Q: What chemical problem does this site on a bacterial metal-binding protein pose for a nanobody?

A: It sets a polar helix beside a loop and strand with accessible backbone groups. A binder must fit both, accommodate charges of either sign, and make up for the water it displaces. The structures and binding changes discussed here are computed predictions, not laboratory measurements.

Q: The target sequence is: MHTCSHAVVGCMDFRIQKTVENLLEHLNIHQGTYDRVTCAGGAANVDQLKTHLGLSKKLHDSHTAVLSVHEDCGAGAKKEDLLKAAETARSLGFDPKLFYIKLDGTWEEVKAD

The starting nanobody is: QVQLVESGGGLVQAGGSLRLSCAASGYTSSLQIMGWFRQAPGKEREGVAAMNIYNGYPLYADSVKGRFTISRDKGKNTVYLQMDSLKPEDTATYYCAAGLGGSSRWDMDHWGQGTQVTVSS

This is the structural model for those sequences.
Amino acid sequence: MHTCSHAVVGCMDFRIQKTVENLLEHLNIHQGTYDRVTCAGGAANVDQLKTHLGLSKKLHDSHTAVLSVHEDCGAGAKKEDLLKAAETARSLGFDPKLFYIKLDGTWEEVKAD
Amino acid sequence: QVQLVESGGGLVQAGGSLRLSCAASGYTSSLQIMGWFRQAPGKEREGVAAMNIYNGYPLYADSVKGRFTISRDKGKNTVYLQMDSLKPEDTATYYCAAGLGGSSRWDMDHWGQGTQVTVSS
């Protein structure tokens, strides 16, 4: 049996990948501890989110989801979409951690109470 | 373990131009943001311009917008600050700075030694 603790879901946009990498390091989430999913719209892509969080839970027993969307997203994702992403993640048994990624290399944590 | 080396400072008359450069060396793989701060005697250090060197996205302080331009050498850890229409108020020590990014765009982890820019009237 092989397991990981986290699933990381974000956009495929080349402009933000370094920022997401630095975010994971800031969160102390290291290589070998997470499944990684990139798709258009990131965590706002409900179908991809459901599919891959479901698989990450089933196959790897992951329980924390790091979910992001980014500014100027070509797929139309907005910061507010993280709230629905959090609901989806919770329904699949994940504790969601939500981040809005900016092009300047910063992030904003989004609270979904 | 990161070294930042500035160059290009000097004395210039008001209305003139200078170009600063900064090269990063050492353990640079985590750096995302490079930029420039300045400090005049008796003043707090303030951010001037910064760039996400990975994607080229620039940031400017309001006081320098339209006069200063930050740029990078793509594929290298080098940034430049083109300073046009210089004013005596721009007189300061200019520091190159670099960092990871994160929750604050001005939160830098590494600093150069500084280069003096003096603008005379």
């Amino acid at each position: 049996m092989h397991t990981c603790s986290h699933a990381v879901v974000g956009c495929m946009d080349f402009r933000i990948q370094k920022t997401v990498e630095n975010l994971l390091e800031h969160l102390n989430i290291h290589q070998g501890t997470y499944d990684r999913v990139t798709c258009a719209g990131g965590a706002a892509n409900v179908d991809q989110l459901k599919t891959h969080l479901g698989l990450s839970k089933k196959l790897h027993d992951s329980h924390t989801a790091v979910l992001s969307v980014h500014e100027d997203c070509g797929a139309g994702a907005k910061k507010e979409d993280l709230l629905k992403a959090a609901e989806t993640a919770r329904s699949l048994g994940f504790d969601p951690k939500l981040f809005y990624i900016k092009l300047d290399g910063t992030w904003e944590e989004v609270k979904a109470d | 373990q990161v070294q930042l080396v500035e160059s290009g400072g000097g004395l210039v008359q008001a209305g003139g131009s200078l170009r600063l450069s900064c090269a990063a060396s050492g353990y640079t793989s985590s750096l995302q943001i490079m930029g420039w701060f300045r400090q005049a005697p008796g003043k707090e250090r303030e951010g001037v311009a910064a760039m996400n060197i990975y994607n080229g996205y620039p940031l400017y302080a309001d006081s320098v917008k339209g006069r200063f331009t930050i740029s990078r050498d793509k594929g290298k850890n080098t940034v430049y600050l083109q300073m046009d229409s210089l004013k005596p108020e721009d007189t300061a020590t200019y520091y190159c700075a670099a960092g990871l990014g994160g929750s604050s765009r001005w939160d830098m982890d590494h600093w150069g030694q500084g280069t003096q820019v003096t603008v005379s009237s």

Numbering runs sequentially along each chain, without an antibody scheme. Would you expect the binder replacement G101P to destabilise the complex?

A: Yes, it is likely much less stable. G101 in CDR3 only grazes target G105, and with proline no reliable pose emerges. Proline may restrict a backbone shape the loop needs.

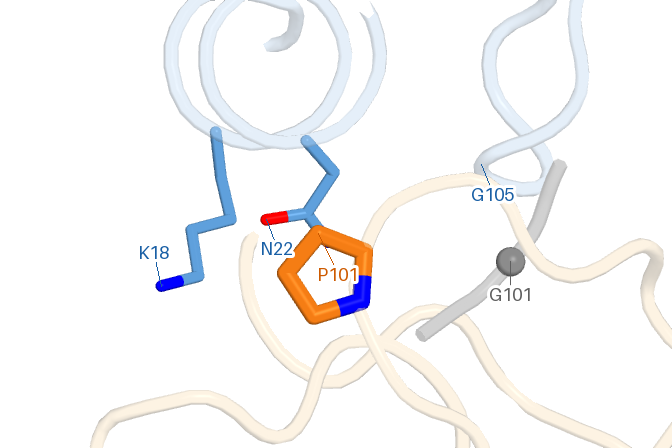
G101P laid onto the earlier pose near target K18, N22 and G105, with the old side chain gray, the new one orange and target residues blue. These views use one predicted model apiece and draw its polar contacts as dashes; a bond that most other predictions lack is treated as absent in the text.

Q: Does G102Y leave binding unchanged?

A: No, predicted binding falls sharply. Binder G102 forms backbone-to-backbone hydrogen bonds with target G105 and W107, whereas the tyrosine variant has no dependable pose. Such close pairing probably leaves little room for a ring.

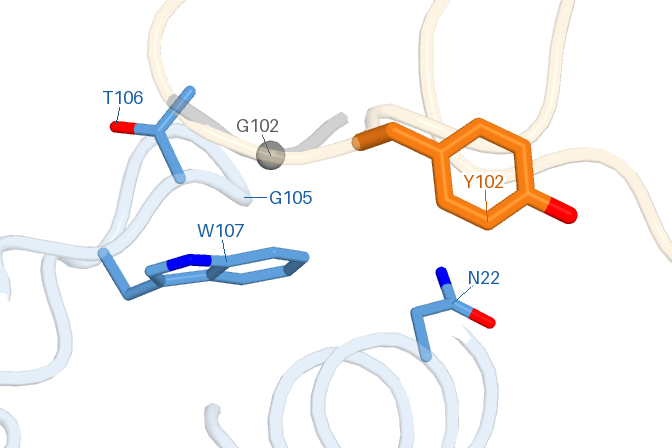
G102Y with target N22, G105, T106 and W107.

Q: I'm tempted to drop G101Q. Would that mean missing a better binder?

A: No, drop it; predicted binding declines steeply. Glycine's slight contact with target G105 again gives way to an uncertain pose. Since flexible glutamine fares like proline, the position may need glycine's smallness or backbone freedom.

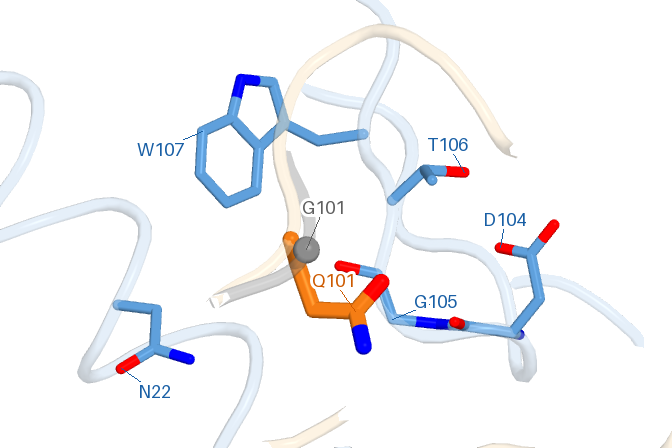
G101Q with target N22 and D104 through W107.

Q: Is I33N enhancing, neutral or detrimental for affinity?

A: Strongly detrimental, in the prediction. I33 in CDR1 just brushes target D104 and G105, yet the asparagine variant cannot be placed confidently. The hydrophobic side chain may support the binder's own loops.

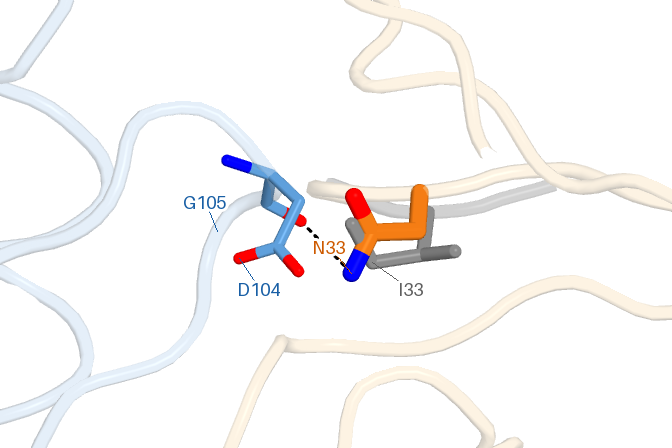
I33N with target D104 and G105.

Q: In what direction, if any, would L100R move binding?

A: Upward, as computed, so it joins the running best. Both residues hydrogen-bond to target N22 through their CDR3 backbone. Arginine suits solvent exposure better than leucine, but the contacts don't explain the gain.

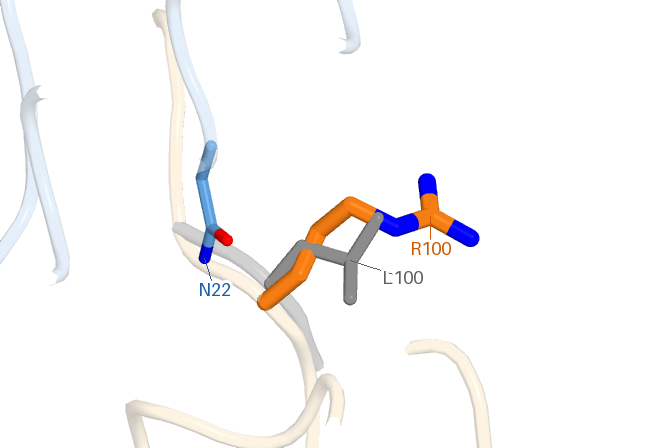
L100R with target N22.

Q: Is the Y57E variant worse at binding than the running best?

A: Yes, it is predicted to be far worse. Y57 in CDR2 rests against target L103 and D104, while glutamate keeps only L103. Losing the broad ring and bringing negative charge near an aspartate could both contribute.

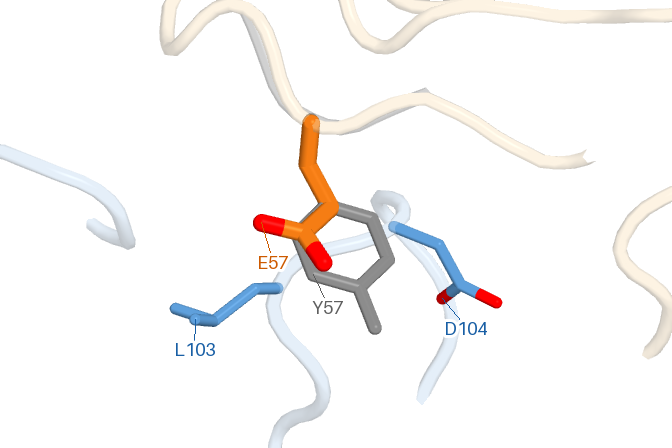
Y57E with target L103 and D104.

Q: Would you expect R105G to destabilise the complex?

A: Yes, probably severely. Binder R105 in CDR3 forms a salt bridge with target D104, while glycine hardly reaches target D104 or T106. Charge, bulk and backbone restraint all go at once, so this step cannot tell which matters.

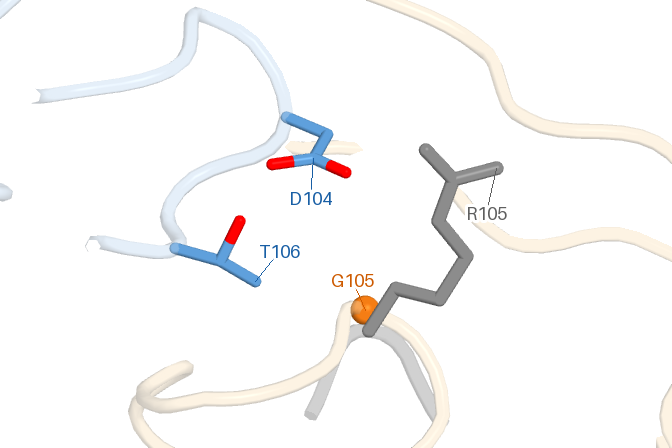
R105G with target D104 and T106.

Q: Does R105V leave binding unchanged?

A: No, predicted binding goes up, and valine is carried forward. It also gives up the salt bridge and only skims target D104 and T106, but binder Q32 now sits against target G105 and regains a hydrogen bond to its backbone. The bridge thus appears dispensable; glycine's problem may have been flexibility or lost bulk.

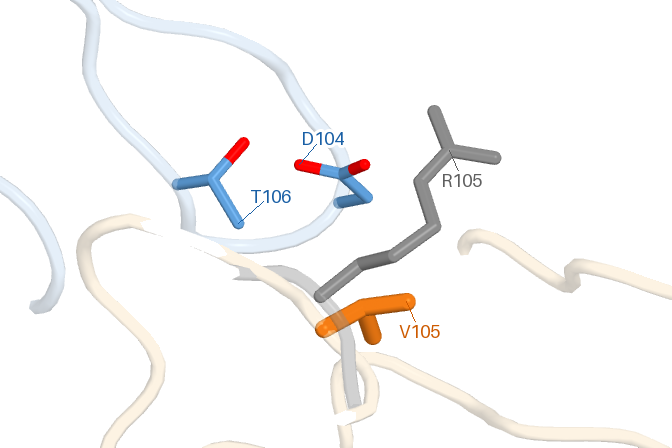
R105V with target D104 and T106.

Q: Would dropping I33K mean missing a better binder?

A: No, it is expected to bind much more weakly. Isoleucine's light contact with target D104 and G105 is replaced by no trustworthy pose, although lysine could in principle pair with the aspartate. Both polar replacements now point to a need for hydrophobic packing here.

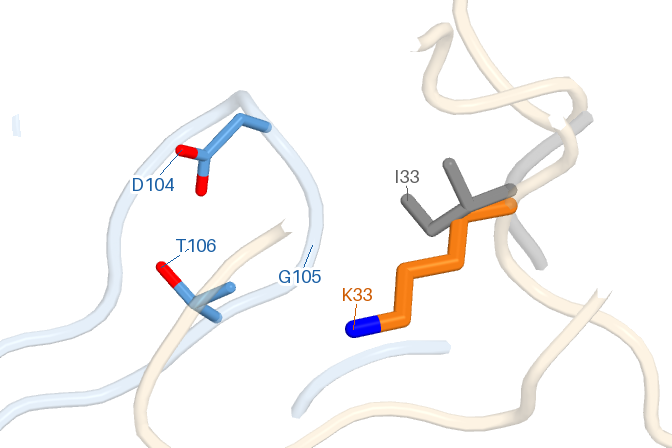
I33K with target D104, G105 and T106.

Q: How would you classify the effect of S30T on affinity?

A: Neutral in the prediction, so serine stays. Either residue at this CDR1 position lies at the fringe of target K18 and N22. The extra methyl group seems to find little to do.

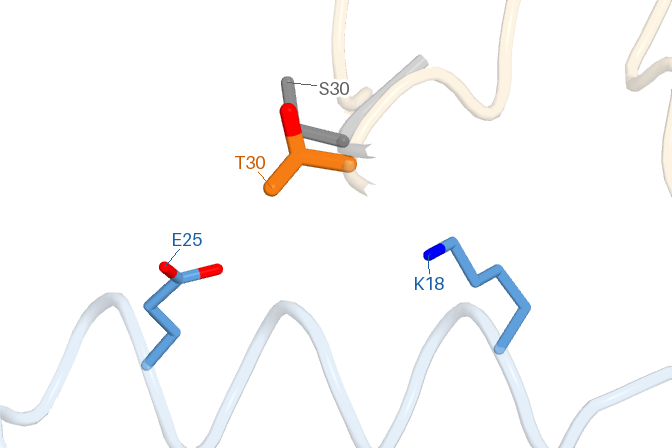
S30T with target K18 and E25.

Q: Which way, if any, would N52K move binding?

A: Far downward, as modelled. N52 in CDR2 hydrogen-bonds to the backbone of target L103 and lies against D104; lysine yields no credible pose. A short amide probably fits where a long, charged chain cannot, even beside an acid.

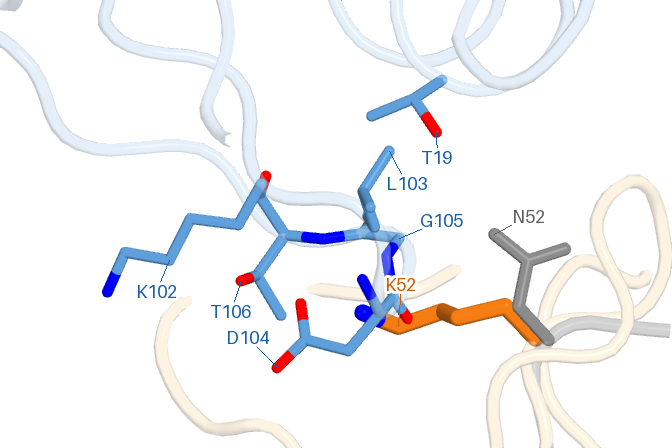
N52K laid onto the earlier pose near target T19 and K102 through T106.

Q: Does R100Y bind worse than the running best?

A: Yes, it is predicted to be worse. The backbone hydrogen bond to target N22 survives, but binder Q32 loses its packing and hydrogen bond with target G105. Tyrosine may shift how the neighbouring CDR1 sits.

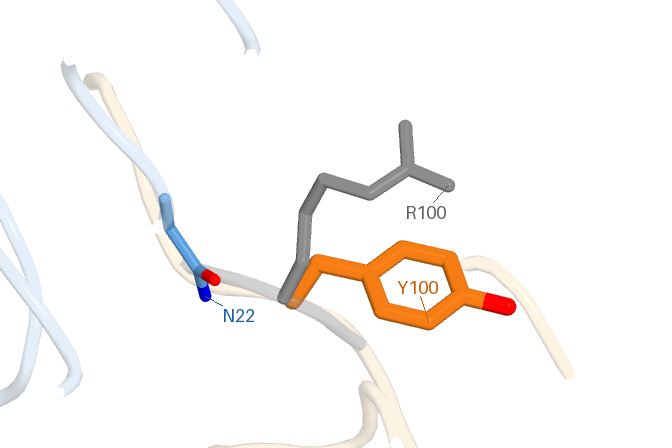
R100Y with target N22.

Q: Would you expect Q32L to destabilise the complex?

A: No, the complex is likely stabilised, and leucine enters the running best. Glutamine packs against target K18, T19 and G105 and hydrogen-bonds to the latter two. Leucine keeps the packing without those bonds, and binder I33 now settles against target G105. This spot seems to prefer a nonpolar fit, perhaps because glutamine's bonds scarcely repay the cost of stripping water from its amide.

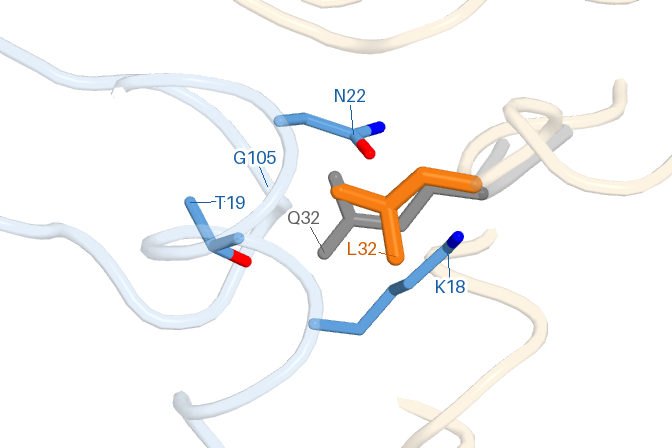
Q32L with target K18, T19, N22 and G105.

Q: Does L31I leave binding unchanged?

A: Yes, predicted binding is essentially unchanged, and leucine remains. Both isomers make only glancing contact from CDR1 to target K18, so moving the branch probably matters little.

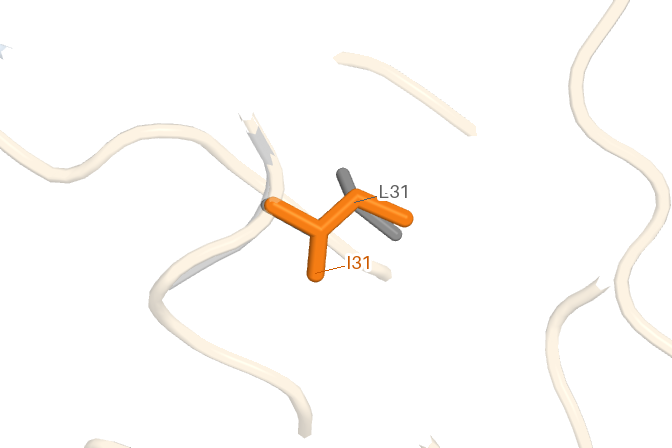
L31I, with no target residue close enough to be drawn.

Q: Suppose I drop Y54R. Would I miss a better binder?

A: No, predicted binding declines. Y54 in CDR2 leans on target K18. Arginine does too, but puts positive charge beside that lysine, and binder I33 loses its packing with target G105. Repulsion plausibly loosens the fit.

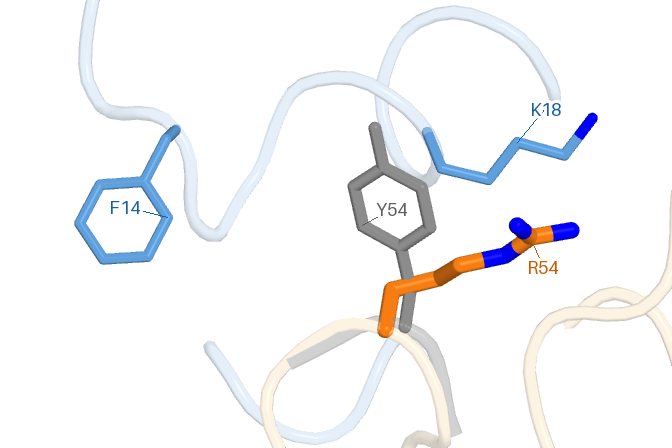
Y54R with target F14 and K18.

Q: Is R100H enhancing, neutral or detrimental?

A: Neutral, as computed, so arginine is retained. The backbone hydrogen bond to target N22 persists, while binder G102 loses its bond to target G105 at no clear cost. Histidine is mostly uncharged, so a full positive charge seems unnecessary here.

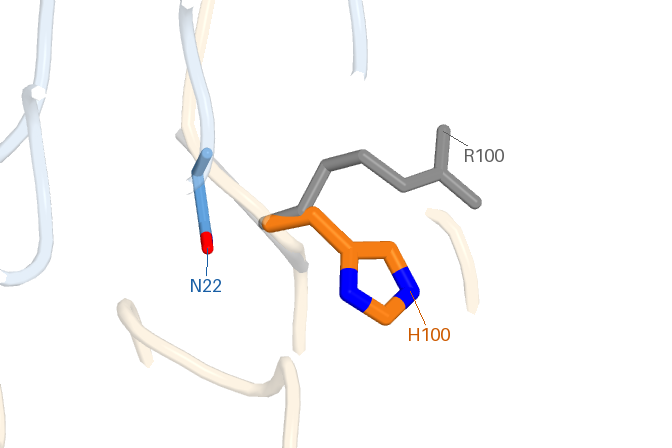
R100H with target N22.

Q: In what direction, if any, would S103N move binding?

A: Predicted binding stays about where it is, and serine is kept. Both small polar residues in CDR3 have only marginal contact with target T106 and W107, which may explain the indifference.

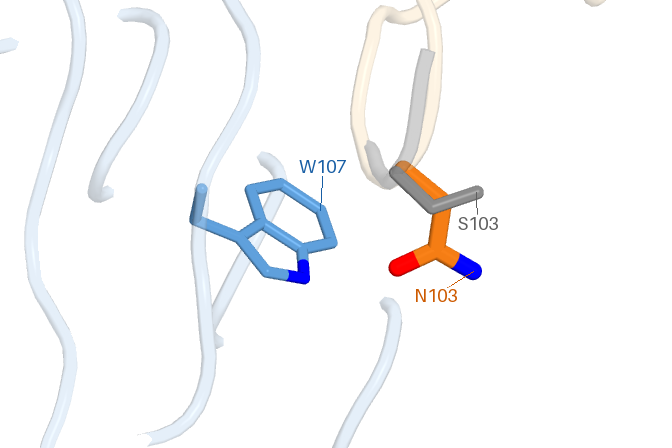
S103N with target W107.

Q: Which design is best overall?

A: The one combining Q32L, L100R and R105V, predicted to bind far better than the start, with a confidently modelled interface. In it, binder V105 packs against target D104, and the backbone of binder S30 hydrogen-bonds to target N22.

Its sequence is: QVQLVESGGGLVQAGGSLRLSCAASGYTSSLLIMGWFRQAPGKEREGVAAMNIYNGYPLYADSVKGRFTISRDKGKNTVYLQMDSLKPEDTATYYCAAGRGGSSVWDMDHWGQGTQVTVSS

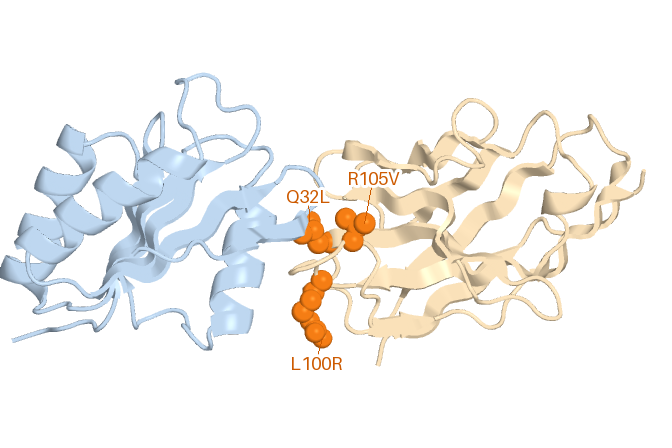
The final complex, with the target pale blue, the binder pale orange and the side chains that differ from the start as orange spheres.

Q: What does this target want from a binder?

A: The predictions favor close packing supported by backbone hydrogen bonds. In CDR1, they favor leucine at 32 against target K18, T19 and G105, with hydrophobic I33 beside it. In CDR2, they favor short, polar N52 at the backbone of target L103, and the rings of Y54 and Y57 against target K18 and L103–D104 respectively. Binder S29, N55 and L59 also make contacts, but their preferences are untested.

In CDR3, they favor glycine at 101 and 102, where the loop meets the target strand, arginine or histidine over leucine or tyrosine at 100, and valine at 105. Binder positions 30, 31 and 103 tolerate the conservative replacements tried.

They argue against enlarging either glycine, a polar residue at 33, glycine at 105, and like charges near target K18 or D104. Opposite charge is no guarantee either: around target D104, fit appears to count for more than a salt bridge.